# Reading an Interface: A Four-Helix Minibinder on a Bacterial XRE Regulator

The target is an XRE family transcriptional regulator from Bacteria, or possibly one domain of it; proteins of this family typically bind DNA through a helix-turn-helix. The binder is a minibinder of 84 residues. Every structure and every outcome discussed here is computed by a structure prediction model, and nothing is measured in an assay.

Target sequence: MGERGLSVGEKISKLRKDKRLTQSELAEMLDISKGYLSQIETGVRHPSLKIMKQLSVIFGVPVEYFIYENAEVNDSDIPEPIRVFFRTRAFSDRDIDELVSLFEWWRERKREQ

Starting binder sequence: MSEKEEREIEIEATVSVAAKFLEMNIRDKDFKKYPRFYRKGKKLLKEMKEARKKKDYKRMARLFFKVLRLLSKYREVVEEEEAQ

Here is the predicted structure of the unmutated complex.
Amino acid sequence: MGERGLSVGEKISKLRKDKRLTQSELAEMLDISKGYLSQIETGVRHPSLKIMKQLSVIFGVPVEYFIYENAEVNDSDIPEPIRVFFRTRAFSDRDIDELVSLFEWWRERKREQ
Amino acid sequence: MSEKEEREIEIEATVSVAAKFLEMNIRDKDFKKYPRFYRKGKKLLKEMKEARKKKDYKRMARLFFKVLRLLSKYREVVEEEEAQ
Repeated sequence: MGERGLSVGEKISKLRKDKRLTQSELAEMLDISKGYLSQIETGVRHPSLKIMKQLSVIFGVPVEYFIYENAEVNDSDIPEPIRVFFRTRAFSDRDIDELVSLFEWWRERKREQ
Repeated sequence: MSEKEEREIEIEATVSVAAKFLEMNIRDKDFKKYPRFYRKGKKLLKEMKEARKKKDYKRMARLFFKVLRLLSKYREVVEEEEAQ
């Protein structure tokens, strides 16, 4: 009865909709075409590791959510900052969190306009 | 995949997101109201694009932190003005 694992494309679509981003907006942030993002979300294409890392930054989730195609996306996976830090050795968790916080602040202001 | 390759992918991905976010701010009419932020933002974006083309990962990382500082300061200024 619990939630079944989502494909990587389904995880991306869900996270995008939760943030109220259109495909066009997310594609712009990824620097890819809307059509290419649509192919990723529908499973026609698998995202590259670079795209999965970009999505990890944009959505503030560990990249592992996208690597494990059948893995669940749930709140209990979030408290592993050491694992994310270990995987993102170039930048600290704090630095990534700051970028995400600035992005969310900016988006909230634009949504209110 | 090697640790070096993983690190380079992480740097490219993170910096590309930061660069796109900076670009979005540069196009934003509210951001343009702050000429110092706007000029510095445009300079940083150009430098980030150059560093990414050259695969200069050390420079990409330094520029990422400059973008964080620029946008963090921009937020502080905007929030302070709105609180008045």

The site on the target mixes greasy and charged ground. Leu49, Val57 and Ile58 lie near Lys50, Lys53 and Gln54. Phe91, Leu99, Leu102, Phe103, Trp105 and Trp106 form a broad hydrophobic stretch, edged by acids such as Glu28, Asp31 and Asp95 and by the bases Arg109 and Lys110. The binder meets this surface mostly with its helices 1 and 4. Each change below is made on the best design so far, which at first is the starting design.

## D30E with L71P

Q: If we introduced D30E and L71P together, should we expect the binder to improve?

A: No, expect a steep decline; the model finds no trustworthy placement for this design. In the best design so far, the binder's Asp30, in helix 2, forms a salt bridge with the target's Lys110 and a hydrogen bond with Gln113. Its Leu71, in helix 4, rests against Leu102. D30E keeps the negative charge, whereas proline tends to break helices, so L71P is the likelier culprit, though the pair is not separated. The best design stays as it was.

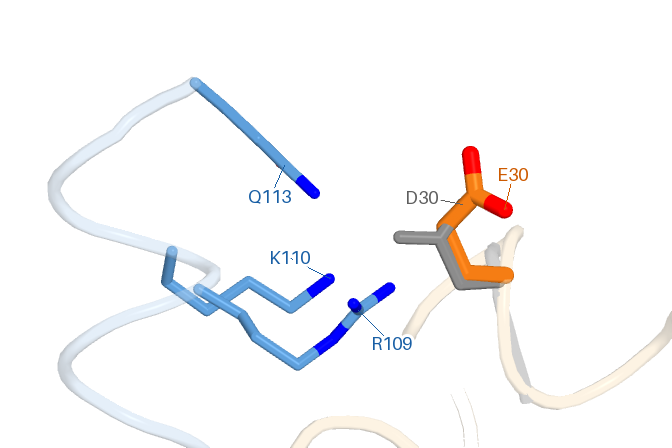
Close-up of D30E, laid onto the earlier design's pose, with the target's Arg109, Lys110 and Gln113; the old side chain is gray, the new one orange and the target's residues blue. Throughout, dashed lines are the polar contacts of just the one model drawn; a bond that most other predictions lack is treated as absent in the text.

## R7K with E79K

Q: Statement: R7K plus E79K would impair predicted recognition of the target. True?

A: Not true; predicted recognition stays about steady, and neither change is carried forward. Binder residue 7, in helix 1, touches the target's Ala90 as arginine, and as lysine it touches Thr88 as well. At position 79 in helix 4, glutamate hydrogen-bonds to Trp105 and lies against it, while lysine only grazes it. Elsewhere, the binder's Asp30 gains a salt bridge with Arg109 and its Ser72 a hydrogen bond to Glu98. These gains may offset the loss at position 79.

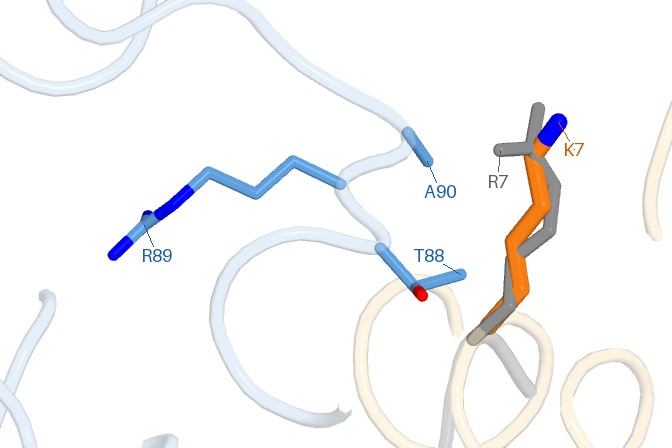
Close-up of R7K with the target's Thr88, Arg89 and Ala90.

## E10L with D28E

Q: Is the effect of E10L and D28E on predicted affinity positive, negative, or null?

A: Strongly negative, with no dependable pose to inspect, so the best design so far is kept. Its Glu10, in helix 1, hydrogen-bonds to the backbone of the target's Ala90. Its Asp28, in the loop after that helix, hydrogen-bonds to Trp106 and forms a salt bridge with Lys110. D28E preserves the charge, but leucine at position 10 cannot make a side-chain hydrogen bond. That loss is a plausible contributor, not an isolated cause.

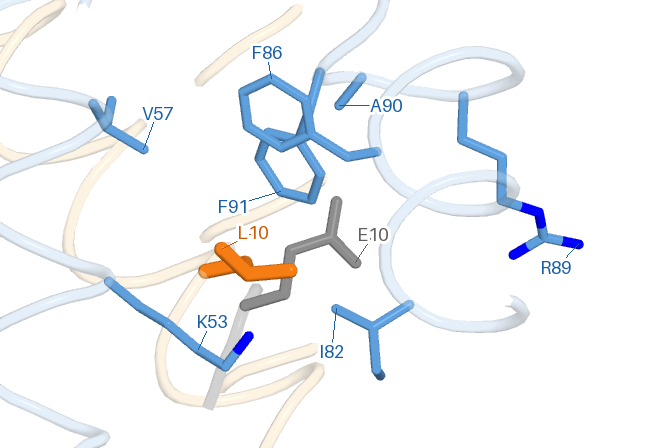
Close-up of E10L with the target's Lys53, Val57, Ile82, Phe86, Arg89, Ala90 and Phe91.

## Y74G with E79K

Q: Is the Y74G and E79K variant predicted to be the better binder here?

A: No, it is predicted to be far worse, and the model cannot place it with confidence. Both residues sit in helix 4 of the binder, where Tyr74 and Glu79 both lie against the target's Trp105. E79K has already appeared beside R7K without a notable predicted cost, so suspicion falls on Y74G. Glycine has no side chain to cover a tryptophan, and it also tends to loosen helices. The starting design remains the best so far.

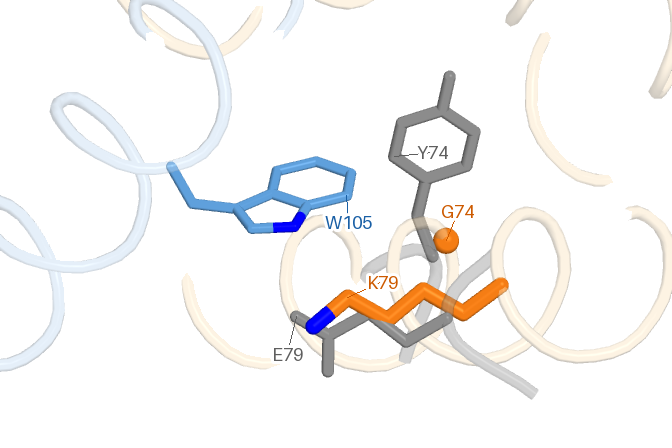
Close-up of E79K and Y74G, laid onto the earlier design's pose, with the target's Trp105.

## N25I with K40E

Q: Say what N25I and K40E do to the predicted interaction with the target.

A: They tighten it, a plain predicted improvement, and both are carried forward. Position 25 lies near the end of helix 1. There, asparagine only grazes the target's Trp106, while isoleucine rests against both Phe103 and Trp106. Position 40, in helix 3, has no steady target contact before or after. The likely reason is that a greasy side chain suits this aromatic patch better than a polar one, although K40E could still contribute indirectly. Nearby, the binder's Phe21 shifts towards Met29 and Leu99, giving up Leu102 and Trp106.

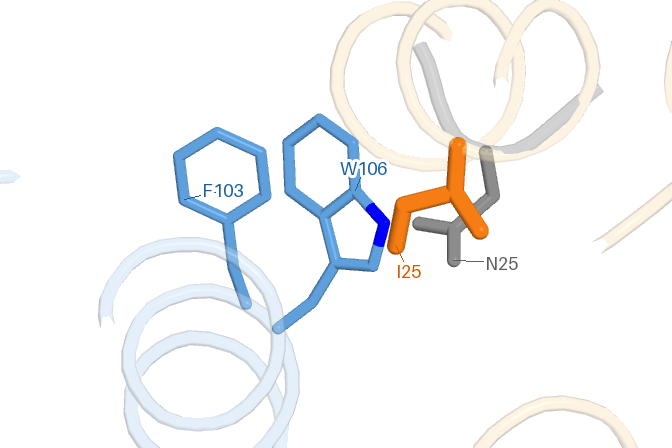
Close-up of N25I with the target's Phe103 and Trp106.

## E12S with V17I

Q: Does the E12S and V17I variant represent an improvement in predicted binding to the target?

A: No, a regression is predicted, plain but not drastic, and the best design so far stands. Both positions are in helix 1. Residue 12 stays at the fringe of the target's Lys50 whether it is glutamate or serine. Residue 17 rests against Gln54, Val57 and Ile58 as valine and does the same as isoleucine. The listed contacts therefore do not explain the decline, and neither change can be singled out.

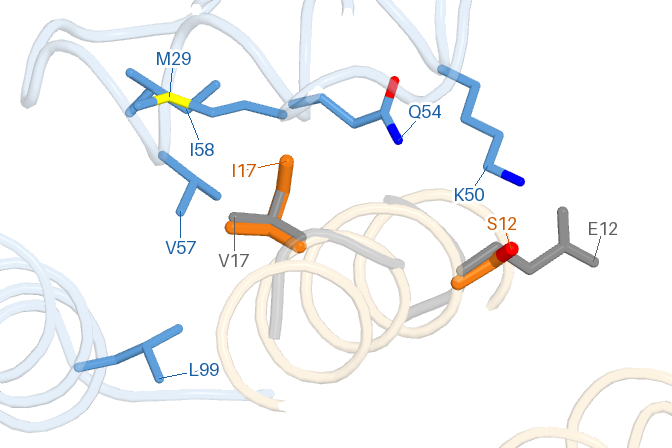
Close-up of V17I and E12S with the target's Met29, Lys50, Gln54, Val57, Ile58 and Leu99.

## F65Y with V67S

Q: If we introduced F65Y and V67S, should we expect the binder to improve?

A: No, expect no meaningful change, and neither change is kept. In helix 4 of the binder, Phe65 lies against the target's Phe91 and Asp95. Tyrosine keeps both contacts and adds a hydrogen bond to Asp95, as its hydroxyl permits. Val67 only grazes Leu99, and serine loses even that. One modest gain and one small loss may roughly cancel in the prediction.

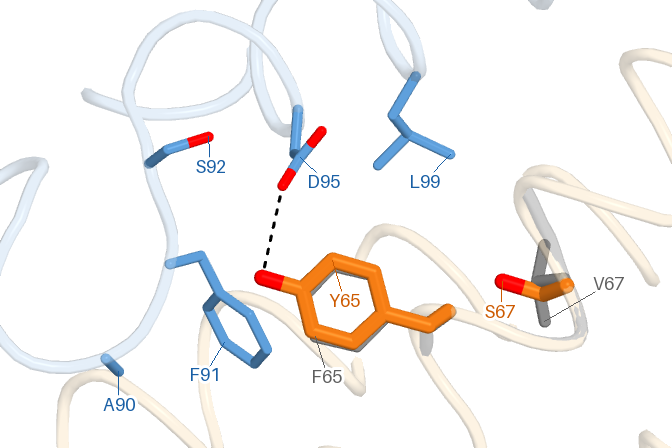
Close-up of F65Y and V67S with the target's Ala90, Phe91, Ser92, Asp95 and Leu99.

## A18L with L71E

Q: Statement: A18L plus L71E would impair predicted recognition of the target. True?

A: True, predicted recognition would be badly impaired, with no reliable pose left to read. In the best design so far, Ala18 of helix 1 sits against the target's Leu99, and Leu71 of helix 4 sits against Leu102. L71E puts a charge where a greasy residue met a greasy partner, a poor match. A18L stays hydrophobic but is bulkier, and it may share the blame. Both changes are dropped.

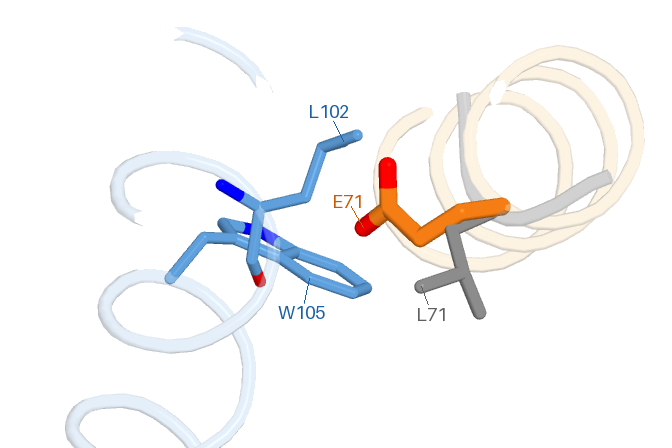
Close-up of L71E, laid onto the earlier design's pose, with the target's Leu102 and Trp105.

## L68V with R75V

Q: Is the effect of L68V and R75V on predicted affinity positive, negative, or null?

A: Strongly negative, so the best design so far is unchanged. Both positions are in helix 4. Leu68 touches the target's Asp95, Glu98 and Leu99, and the shorter valine loses Asp95. Residue 75 meets Leu102 and Trp105 both as arginine and as valine. Farther off, the binder's Lys20 loses its salt bridge with Asp31 and Met1 leaves Leu49. Valine's smaller reach may matter at position 68, but these contacts do not fully account for so large a drop.

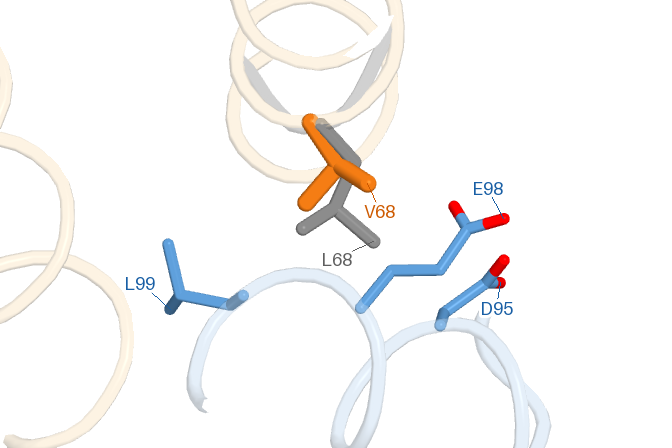
Close-up of L68V, with the old binder laid onto the new pose, and the target's Asp95, Glu98 and Leu99.

## K20M with Y74L

Q: Is the K20M and Y74L variant predicted to be the better binder here?

A: No, it is predicted to be worse, and it is set aside. In helix 1, Lys20 lies against the target's Glu28, Met29 and Asp31 and forms a salt bridge with Asp31. Methionine keeps the touch but not the salt bridge. In helix 4, Tyr74 covers Trp105 and hydrogen-bonds to Arg109, while leucine only skims Trp105 and Trp106. Each change removes a polar interaction that its new side chain cannot make, which may explain the decline without dividing it between them.

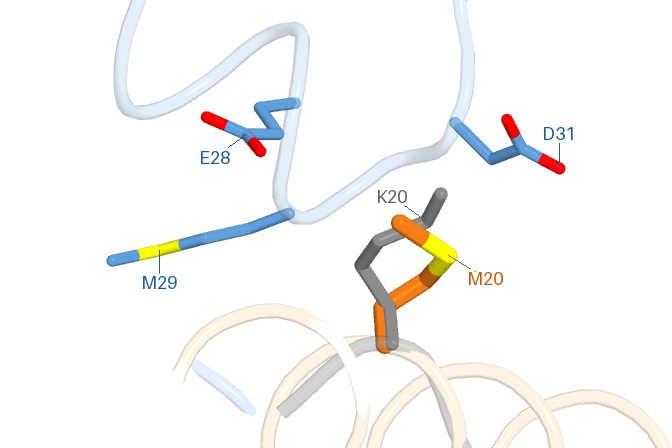
Close-up of K20M with the target's Glu28, Met29 and Asp31.

## E6L with F65Y

Q: Say what E6L and F65Y do to the predicted interaction with the target.

A: They tighten it, again a plain predicted improvement, and both changes join the best design so far. Near the start of helix 1, Glu6 only skims the target's Lys53, whereas leucine reaches Pro81, Val84 and Phe85. In helix 4, Tyr65 keeps Phe91 and Asp95 and adds a hydrogen bond to Asp95. Leucine's match to a hydrophobic pocket is the likelier main gain, since F65Y beside V67S brought no clear change. Still, the two are not tested apart here.

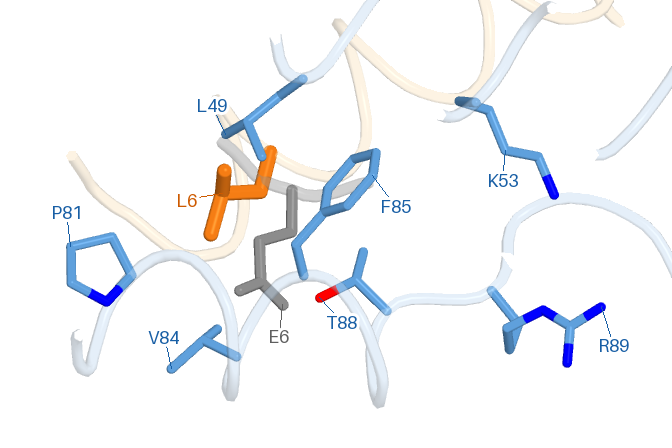
Close-up of E6L with the target's Leu49, Lys53, Pro81, Val84, Phe85, Thr88 and Arg89.

## E10L with A18D

Q: Does the E10L and A18D variant represent an improvement in predicted binding to the target?

A: No, a severe regression is predicted, and the best design so far holds its place. There, Glu10 forms a salt bridge with the target's Lys53 and hydrogen-bonds to the backbone of Arg89 and Ala90. Leucine keeps only a contact with Lys53. Residue 18 touches Leu99 as alanine and still does as aspartate. Losing the charge at position 10 and placing one against a leucine at position 18 are both unfavorable, and the design does not separate them.

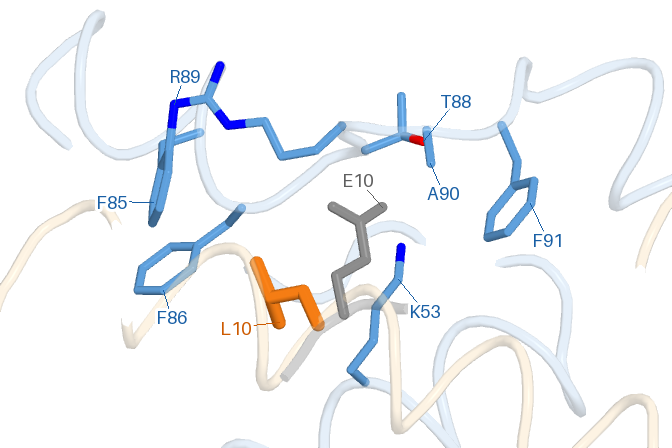
Close-up of E10L with the target's Lys53, Phe85, Phe86, Thr88, Arg89, Ala90 and Phe91.

## F21V with R75W

Q: If we introduced F21V and R75W, should we expect the binder to improve?

A: No, expect a steep decline, with no pose the model can stand behind. Phe21, in helix 1, reaches the target's Met29, Ile58, Leu99 and Phe103. Arg75, in helix 4, lies along Leu102 and Trp105. Valine is much smaller than phenylalanine and probably fills less of that greasy space, while the bulk of tryptophan may be hard to fit at position 75. Which matters more is unknown, and neither is carried forward.

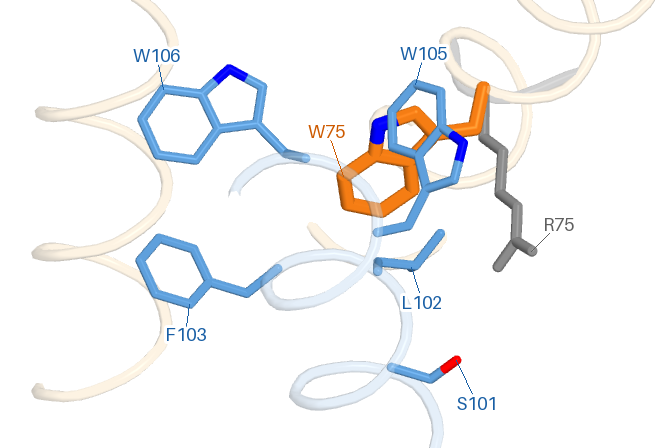
Close-up of R75W, laid onto the earlier design's pose, with the target's Ser101, Leu102, Phe103, Trp105 and Trp106.

## E10D with A18V

Q: Statement: E10D plus A18V would impair predicted recognition of the target. True?

A: Not true; predicted recognition stays about steady, and the best design so far is retained. Aspartate at position 10 keeps the salt bridge with the target's Lys53 and the hydrogen bond to the backbone of Ala90, though it loses the one to Arg89. Valine at position 18 still rests against Leu99. Both changes preserve the character of the old side chain, acidic in one case and hydrophobic in the other, which probably explains why little is lost.

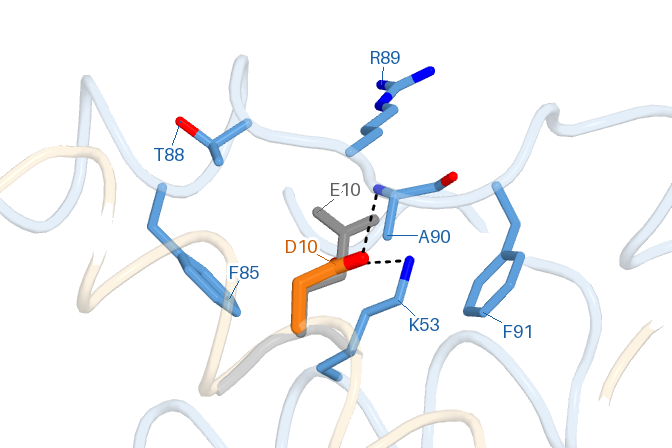
Close-up of E10D with the target's Lys53, Phe85, Thr88, Arg89, Ala90 and Phe91.

## V17L with A18E

Q: Is the effect of V17L and A18E on predicted affinity positive, negative, or null?

A: Strongly negative, and neither change is kept. These neighbors sit in helix 1. Leucine at position 17 keeps the target's Gln54, Val57 and Ile58 and even adds Met29. Glutamate at position 18 still touches Leu99, but a charge against a leucine is a poor match and may drive the drop. Around them, the binder's Ser16 loses its hydrogen bond to Gln54, Thr14 leaves Val57 and Leu6 leaves Val84.

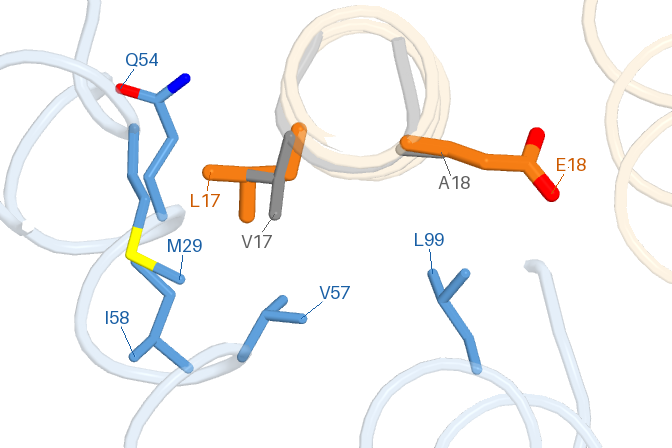
Close-up of V17L and A18E with the target's Met29, Gln54, Val57, Ile58 and Leu99.

## F21S with R75K

Q: Is the F21S and R75K variant predicted to be the better binder here?

A: No, it is predicted to be worse, though not drastically so, and it is not adopted. Phe21 touches the target's Met29, Ile58, Leu99 and Phe103, while serine keeps only Phe103. At position 75, lysine retains both the positive charge and the contacts with Leu102 and Trp105. The small, polar serine is therefore the likelier source of the loss, although the two changes come together.

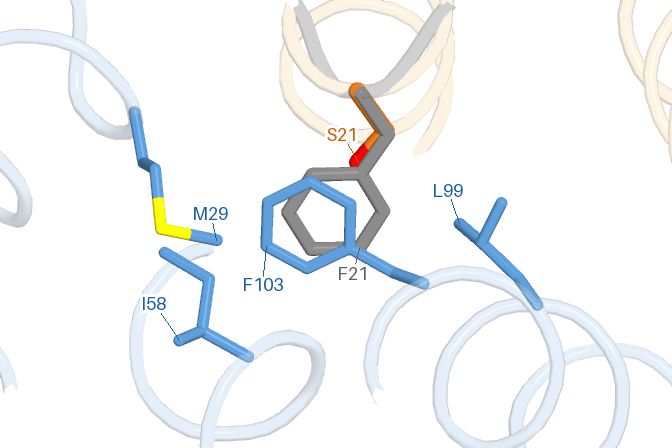
Close-up of F21S with the target's Met29, Ile58, Leu99 and Phe103.

## E10R with R75I

Q: Say what E10R and R75I do to the predicted interaction with the target.

A: They loosen it severely, so the best design so far stands. Glu10's salt bridge with the target's Lys53 and its hydrogen bonds to the backbone of Arg89 and Ala90 all vanish. Arginine there merely skims Ser56, Thr88 and Arg89. Isoleucine at position 75 still meets Leu102 and Trp105. A positive side chain facing a basic patch is probably repelled, though a contribution from R75I cannot be excluded.

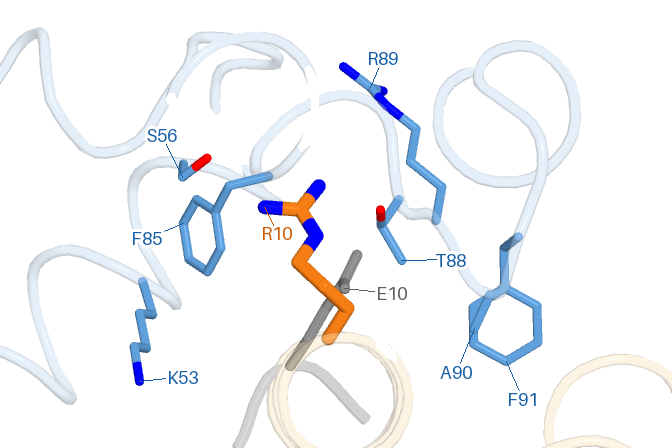
Close-up of E10R with the target's Lys53, Ser56, Phe85, Thr88, Arg89, Ala90 and Phe91.

## The best design overall

The best design overall is the starting binder with N25I, K40E, E6L and F65Y. It is predicted to be far better than the start, with a confidently modelled interface.

Final binder sequence: MSEKELREIEIEATVSVAAKFLEMIIRDKDFKKYPRFYREGKKLLKEMKEARKKKDYKRMARLFYKVLRLLSKYREVVEEEEAQ

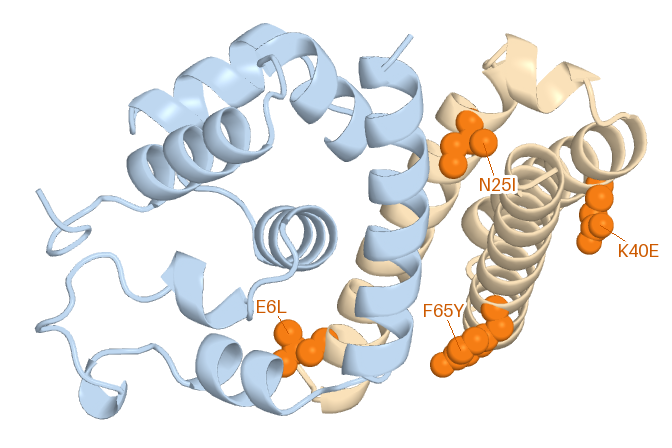
The whole final complex, with the target pale blue, the binder pale orange and the side chains that differ from the start shown as orange spheres.

## What this target wants from a binder

The predictions favor a first helix that is greasy where the target is greasy. Leucine at position 6 suits Pro81, Val84 and Phe85, phenylalanine at 21 suits the pocket around Met29, Ile58, Leu99 and Phe103, and isoleucine at 25 suits Phe103 and Trp106. Position 18 faces Leu99 and seems to want a small, uncharged residue: valine is tolerated, while designs carrying an acid there fall sharply.

Position 10 calls for an acid. Aspartate holds up in place of glutamate, but leucine and arginine appear only in designs predicted to be far worse. At position 20, lysine answers the acidic Asp31, and at 28 and 30 the native aspartates answer Lys110 and Gln113, though no change at these three positions is tested alone.

On helix 4, the predictions favor leucine at 68 and 71, an aromatic residue at 65 and tyrosine at 74 against Trp105. Position 79 looks more forgiving. Every replacement of Arg75 sits in a losing design, yet always with a partner, so keeping arginine is the cautious choice and not a proven need.

What to avoid, on these predictions, is charge against the leucines, positive charge near Lys53 and Arg89, and proline, glycine or shrunken side chains where helix 4 or Phe21 covers the hydrophobic surface.